# Editing a nanobody against a metal-dependent transcriptional regulator

Target, a metal-dependent transcriptional regulator from Bacillota: MGKYTKAEEDYLEAIYMLGGADGGVQSVAVSVKLGVSKPAVNMATNDLAKKGLIEKQRYGDLTLTKEGRAVAEEVYARHTLLKQLLIYIGVSEETAENDCCKIEHTLSAETVEKLRGLKEKLGF

Starting nanobody, numbered sequentially along the chain: QVQLQESGGGLVQAGGSLRLSCAVSGIISSDYYAYWYRQAPGKQRELVAIILSDGRIWYADSAKGRFTISRDNTKNTVYLQMDNLKPEDTAVYYCNAIYDPRNYWGQGTQVTVSS

Modelled complex:
Amino acid sequence: MGKYTKAEEDYLEAIYMLGGADGGVQSVAVSVKLGVSKPAVNMATNDLAKKGLIEKQRYGDLTLTKEGRAVAEEVYARHTLLKQLLIYIGVSEETAENDCCKIEHTLSAETVEKLRGLKEKLGF
Amino acid sequence: QVQLQESGGGLVQAGGSLRLSCAVSGIISSDYYAYWYRQAPGKQRELVAIILSDGRIWYADSAKGRFTISRDNTKNTVYLQMDNLKPEDTAVYYCNAIYDPRNYWGQGTQVTVSS
Repeated sequence: MGKYTKAEEDYLEAIYMLGGADGGVQSVAVSVKLGVSKPAVNMATNDLAKKGLIEKQRYGDLTLTKEGRAVAEEVYARHTLLKQLLIYIGVSEETAENDCCKIEHTLSAETVEKLRGLKEKLGF
Repeated sequence: QVQLQESGGGLVQAGGSLRLSCAVSGIISSDYYAYWYRQAPGKQRELVAIILSDGRIWYADSAKGRFTISRDNTKNTVYLQMDNLKPEDTAVYYCNAIYDPRNYWGQGTQVTVSS
């Protein structure tokens, strides 16, 4: 259940999408991807590191811990599912990306699982 | 399988230009992020430029105004145009692709800038 904030999940997902599960991610890449300042990235990643969700490697690279990766993978899977469903019903890719980012943190686990089942029934 | 092959390196006089290419195979779409890194002898690898799948671009301060990252999706190739080269640009240049969440590296191409 919602153990981490939307912002924390967004950062973990971004680091994951940038390859942080299998290699270091530069904080500037996170800044570019999320459209936030480098100081904001530094503050957020320091907090995530204190929570044991990422490690700050030598030379400033960011990597996900086991726990951080688990959170990121769940958020990423939810993001992907919602985006695919929105595209299936005719939503443009850009609108689907924006909308799934808004709703992926708010849905209950039950709703997500029912939507996953719907996607399976639809065969896409 | 995903493979990245850099080319276009070589020896050039200071003030000259080179265009590096990174041919990406095994990723059919253009929805990957591409990076150029460089590593000079005895130095740590440094990020030079980023191009995201949606076209957003970033340059390191050392590259701004002299280097241009671009991509040609029809050839599935990423480029680094390097102008007004300086001896301190001498390094092995690496292409890196993120086809989320996976991370792929090329073998590198040597750039040597003589004064």

All structures and binding effects described here were predicted by computation, not measured in a laboratory.

## Design 1: R56D/D100F

R56D/D100F was predicted to be neutral, so the starting nanobody remained the template. In CDR2, Arg56 had hydrogen-bonded to the target backbone at Val32 and Lys33, whereas aspartate only grazed Val32. In CDR3, phenylalanine gave up Asp100's hydrogen bond to target Tyr76 but added contact with target Tyr16 and Gly20. A loss and a gain may have cancelled.

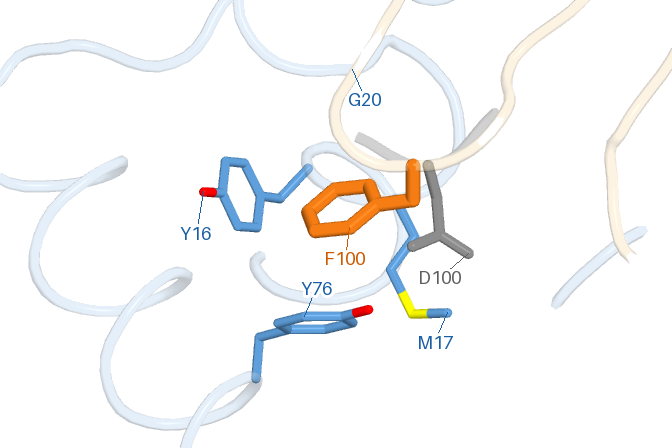
D100F near target Tyr16, Met17, Gly20 and Tyr76, with the old side chain gray, the new one orange and target residues blue. In every panel, a dashed line is a polar contact in that particular model; the text goes by what most predictions agree on, which may be fewer bonds.

## Design 2: W58I/I98S

The pair W58I/I98S was predicted to be strongly deleterious. In the template, CDR2's Trp58 covered target Val28 and Val32, and CDR3's Ile98 rested against target Leu18. The variant could not be placed reliably. Both edits removed hydrophobic surface, and either could have been responsible.

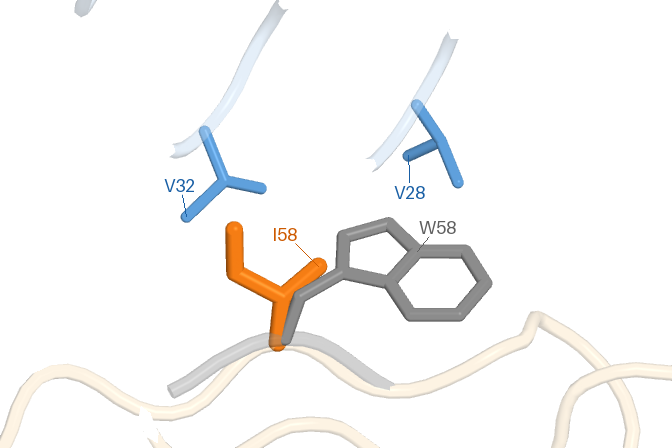
W58I, overlaid on the template's pose, near target Val28 and Val32.

## Design 3: Y33T

Y33T, in CDR1, was predicted to be strongly deleterious. Tyr33 had lain against target Leu18 and hydrogen-bonded to target Lys33. No dependable binding mode emerged with threonine, which was probably too short to serve both partners.

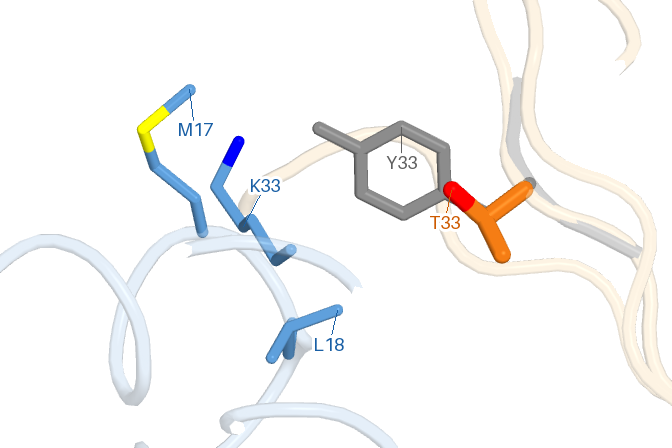
Y33T, overlaid on the template's pose, near target Met17, Leu18 and Lys33.

## Design 4: I98M

For I98M, the prediction was strongly deleterious, and the binder's placement became uncertain. Methionine is hydrophobic too, so the contact with target Leu18 may have depended on isoleucine's compact, branched shape.

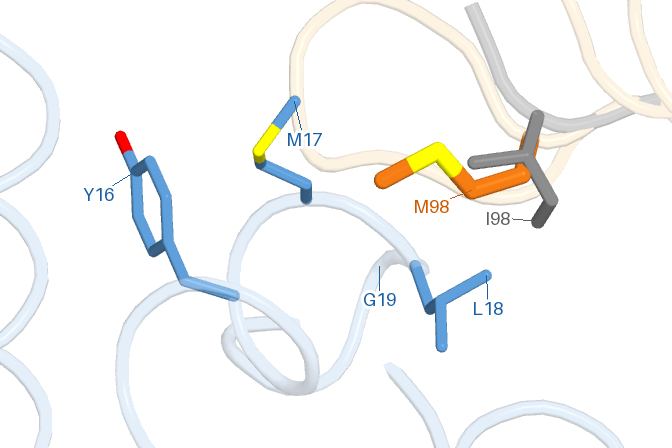
I98M, overlaid on the template's pose, near target Tyr16, Met17, Leu18 and Gly19.

## Design 5: Y35L

Y35L, in CDR1, was predicted to be deleterious. Tyr35 had sat against target Ala29, and the leucine variant had no well-defined docking arrangement. A hydrophobic side chain alone apparently could not replace the phenolic ring.

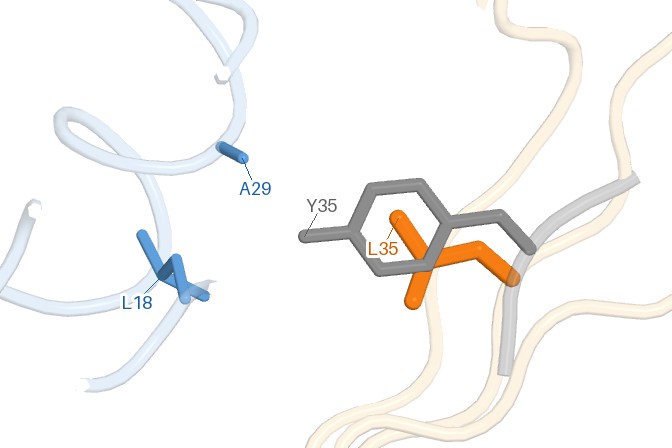
Y35L near target Leu18 and Ala29.

## Design 6: Y35K

Y35K was also predicted to be deleterious, again without a trustworthy placement. Lysine has reach and can donate hydrogen bonds, but a flexible, charged chain probably suited target Ala29 less than a flat ring did.

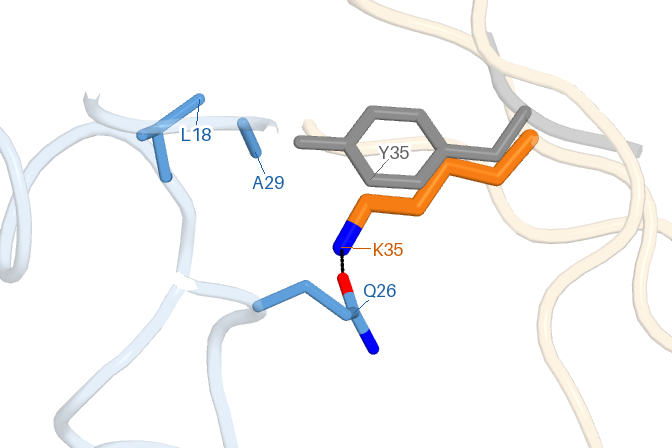
Y35K near target Leu18, Gln26 and Ala29.

## Design 7: R56K/R102Y

R56K/R102Y was predicted to be neutral and was not kept. Lys56 touched target Val32 and preserved the hydrogen bond to the backbone of target Lys33, partly standing in for arginine. In CDR3, Arg102 had only brushed target Asp22, and tyrosine found no lasting partner, so little seemed to be at stake there.

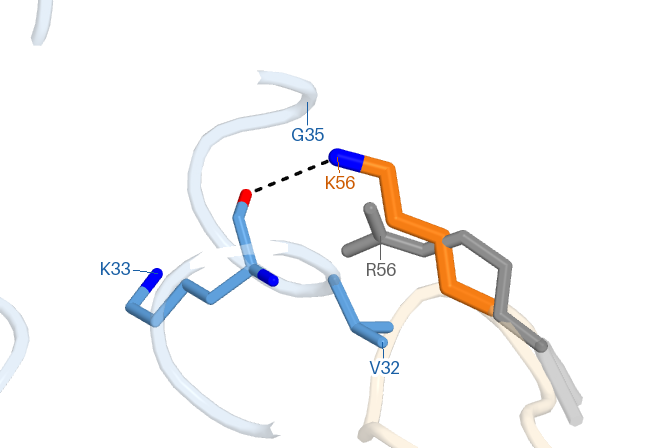
R56K near target Val32, Lys33 and Gly35.

## Design 8: D31I

D31I, in CDR1, was predicted to be beneficial and became the template. Neither residue at this position touched the target consistently. Elsewhere, binder Tyr33 gained contact with target Met17, Ile98 with target Gly19, and Tyr35 hydrogen-bonded to the backbone of target Leu18. The same gains had appeared in the neutral Design 7, however, so the contacts did not explain the benefit.

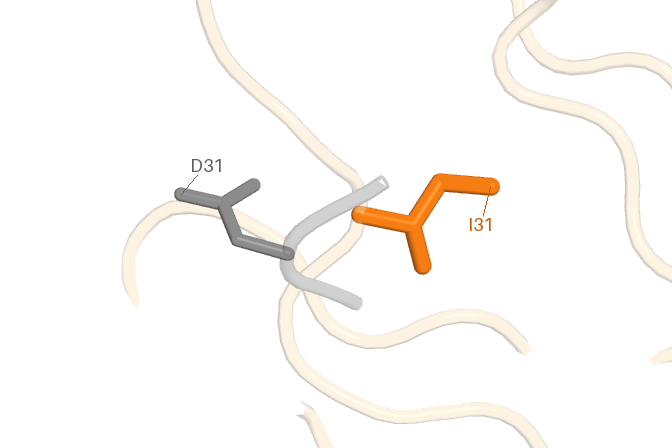
D31I, with no target residue close enough to be drawn.

## Design 9: Y35V

On the new template, Y35V was predicted to be strongly deleterious. Valine lost tyrosine's hydrogen bond to the backbone of target Leu18 and made no stable contact of its own. Binder Tyr33, Leu52 and Ile98 also lost contacts, suggesting that the ring had supported the surrounding interface.

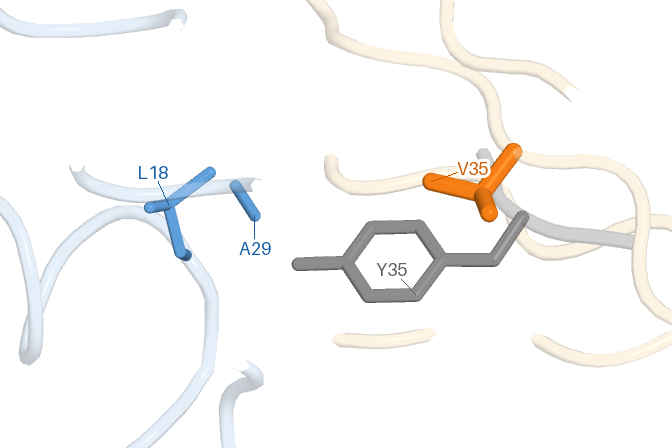
Y35V near target Leu18 and Ala29.

## Design 10: R102N/N103K

The CDR3 pair R102N/N103K was predicted to be deleterious. Asn103 had hydrogen-bonded to target Asp22 and the backbone of target Gly19, whereas lysine merely touched Gly19. Asn102 lost arginine's marginal contact with Asp22. The missing hydrogen bonds were the likelier cause, although the edits were not separated.

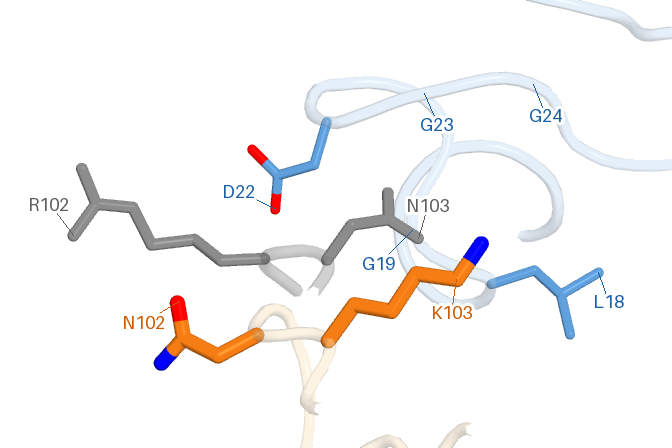
R102N/N103K near target Leu18, Gly19, Asp22, Gly23 and Gly24.

## Design 11: P101V

P101V, in CDR3, was predicted to be beneficial and joined D31I in the template. Proline had contacted target Tyr16, Met17 and Tyr76. Valine kept both tyrosines and exchanged Met17 for Ala21. Its branched side chain may have fitted the rings better, or removing proline may have relaxed the loop.

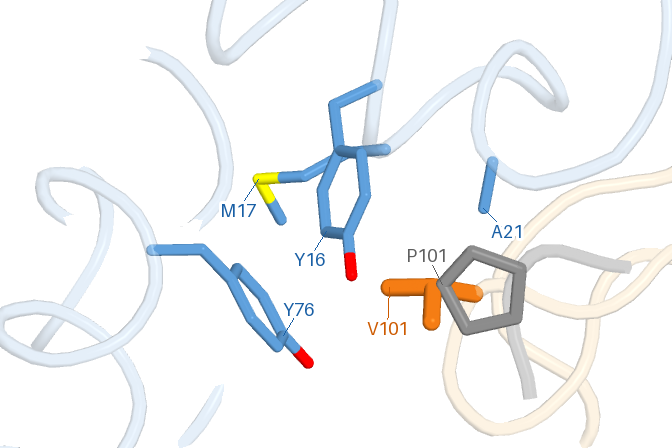
P101V near target Tyr16, Met17, Ala21 and Tyr76.

## Design 12: S29K/Y33D

Together, the CDR1 edits S29K/Y33D were predicted to be strongly deleterious. Ser29 had hydrogen-bonded to target Glu93, but lysine did not engage the target despite its complementary charge. Tyr33 had spanned target Met17, Leu18 and Lys33, while aspartate scarcely reached Leu18. A short, charged group probably suited that largely nonpolar surface poorly, though either edit could have contributed.

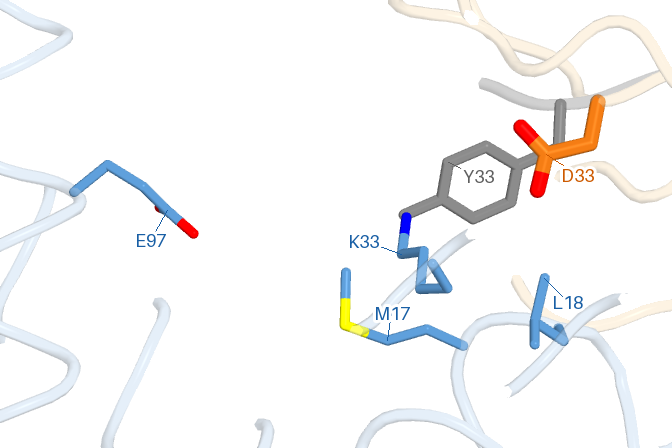
Y33D near target Met17, Leu18, Lys33 and Glu97.

## Design 13: N103Q

N103Q was predicted to be neutral, leaving the template unchanged. Glutamine kept the hydrogen bond to the backbone of target Gly19 and a main-chain bond to target Asp22. It lost asparagine's additional bond to Asp22 but reached target Gly23 and bonded to the backbone of Gly24. Either amide seemed to suit this glycine-rich stretch.

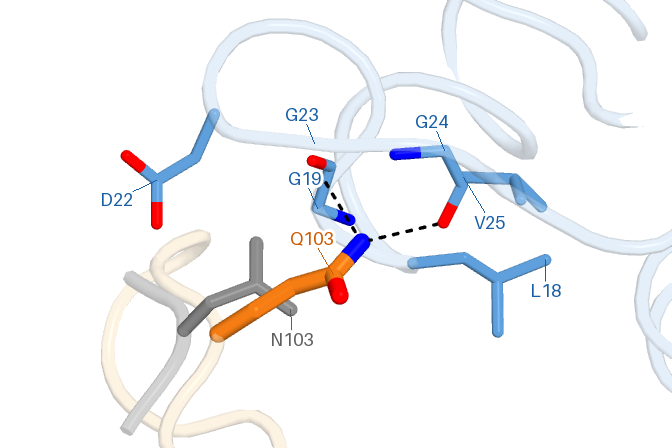
N103Q near target Leu18, Gly19, Asp22, Gly23, Gly24 and Val25.

## Design 14: Y33M

The prediction for Y33M was deleterious. Methionine retained target Leu18 and touched Ala29, but lost Met17 and Lys33. Binder Tyr32 took over those partners, which may have limited the damage. Hydrophobic length apparently supplied only part of what tyrosine offered.

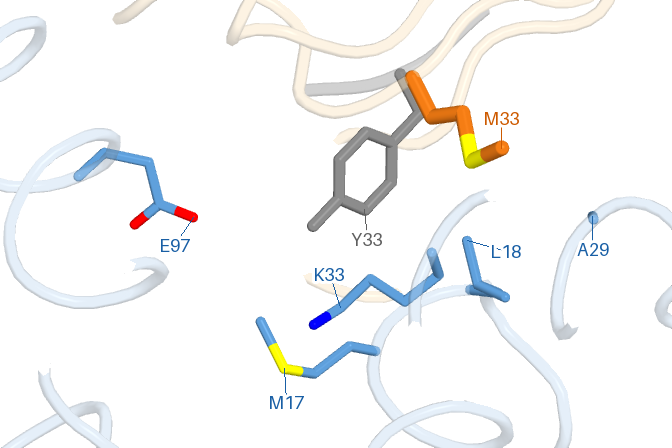
Y33M near target Met17, Leu18, Ala29, Lys33 and Glu97.

## Design 15: I50P/L52W

In CDR2, I50P/L52W was predicted to be deleterious. Proline lost Ile50's contacts with target Val28 and Ala29. Tryptophan kept Leu52's contacts with target Val32 and Lys33 and added Leu18 and Ala29, but binder Arg56 lost its bond to the Lys33 backbone. Proline may have distorted the strand, or tryptophan may have crowded its neighbours.

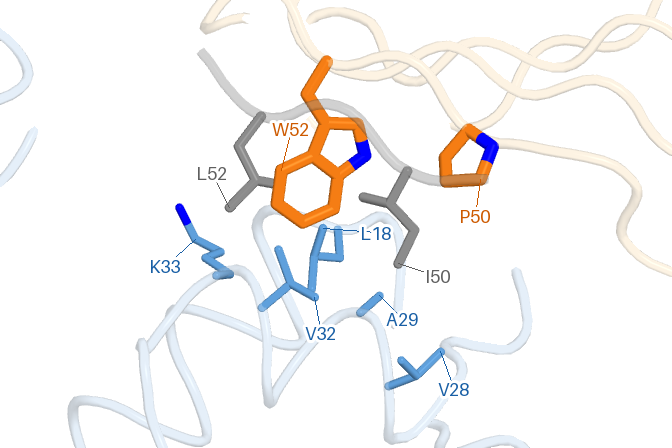
I50P/L52W near target Leu18, Val28, Ala29, Val32 and Lys33.

## Design 16: I28T/N103Q

I28T/N103Q was predicted to be beneficial, and both edits entered the template. Gln103 made the same contacts as in Design 13, where it had been neutral alone, pointing to I28T or the combination as the cause. In CDR1, Ile28 had lacked a regular partner and threonine only skimmed target Glu93, but binder Ile31 now settled against target Glu93 and Glu97. The smaller, polar residue may have let the loop approach this acidic helix.

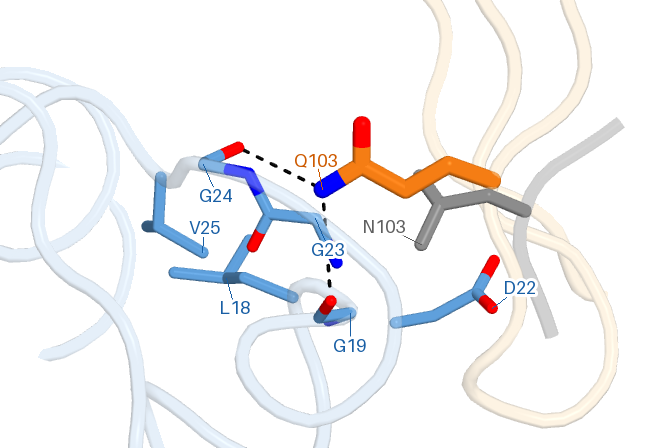
N103Q near target Leu18, Gly19, Asp22, Gly23, Gly24 and Val25.

## Design 17: I31G

I31G was predicted to be deleterious. Ile31 had lain against target Glu93, Glu94 and Glu97, presumably along the nonpolar stems of their side chains. Glycine lost these contacts, and binder Ser29's hydrogen bond to Glu93 also disappeared, suggesting that isoleucine had steadied the loop.

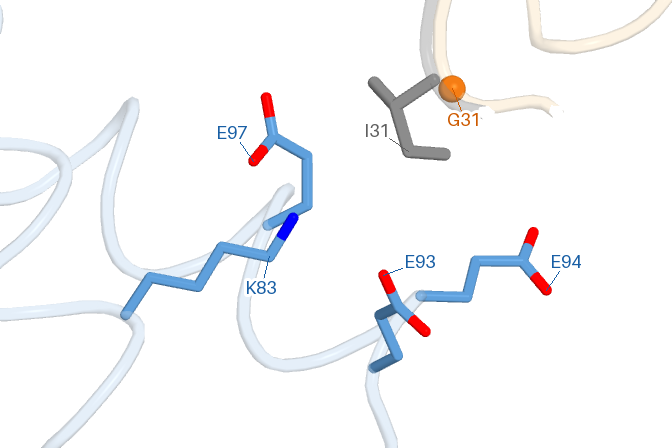
I31G near target Lys83, Glu93, Glu94 and Glu97.

## The resulting nanobody

The best overall was Design 16, carrying I28T/D31I/P101V/N103Q. It had a confidently modelled interface and was predicted to be far better than the starting nanobody.

Final sequence: QVQLQESGGGLVQAGGSLRLSCAVSGITSSIYYAYWYRQAPGKQRELVAIILSDGRIWYADSAKGRFTISRDNTKNTVYLQMDNLKPEDTAVYYCNAIYDVRQYWGQGTQVTVSS

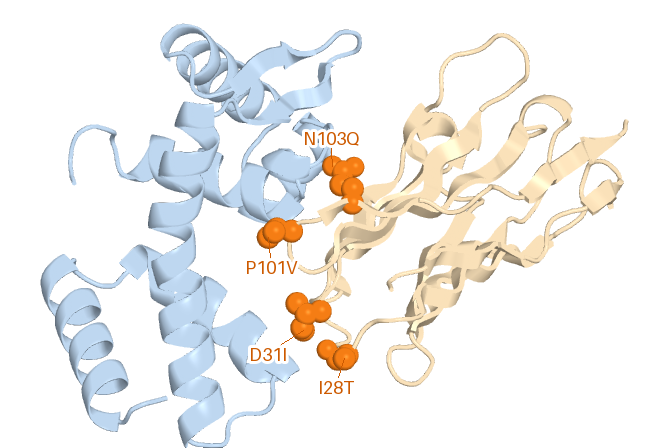
The final complex, with the target pale blue, the binder pale orange and side chains that differ from the start as orange spheres.

## What the predictions favored

Around target Leu18, Ala29 and Lys33, the predictions favored tyrosines at binder positions 33 and 35 and isoleucine at 98. Every replacement tried there, including hydrophobic ones, gave a deleterious prediction. Binder Ile50, Leu52 and Trp58 covered the helix bearing target Val28, Ala29 and Val32, though they were edited only in pairs. Arg56 bonded to that helix's backbone but appeared more replaceable.

At the edges, the predictions favored valine at binder position 101 against target Tyr16 and Tyr76, and an amide at 103 for the target backbone near Gly19. By target Glu93 and Glu97, they favored isoleucine at 31, accompanied by Thr28 and a hydrogen-bonding Ser29.

The changes to avoid were shrinking the central side chains, stripping position 31 to glycine, and trading established contacts for charge. Lysines placed near target acids formed no modelled salt bridges, so fit and hydrogen bonding seemed better guides than charge alone.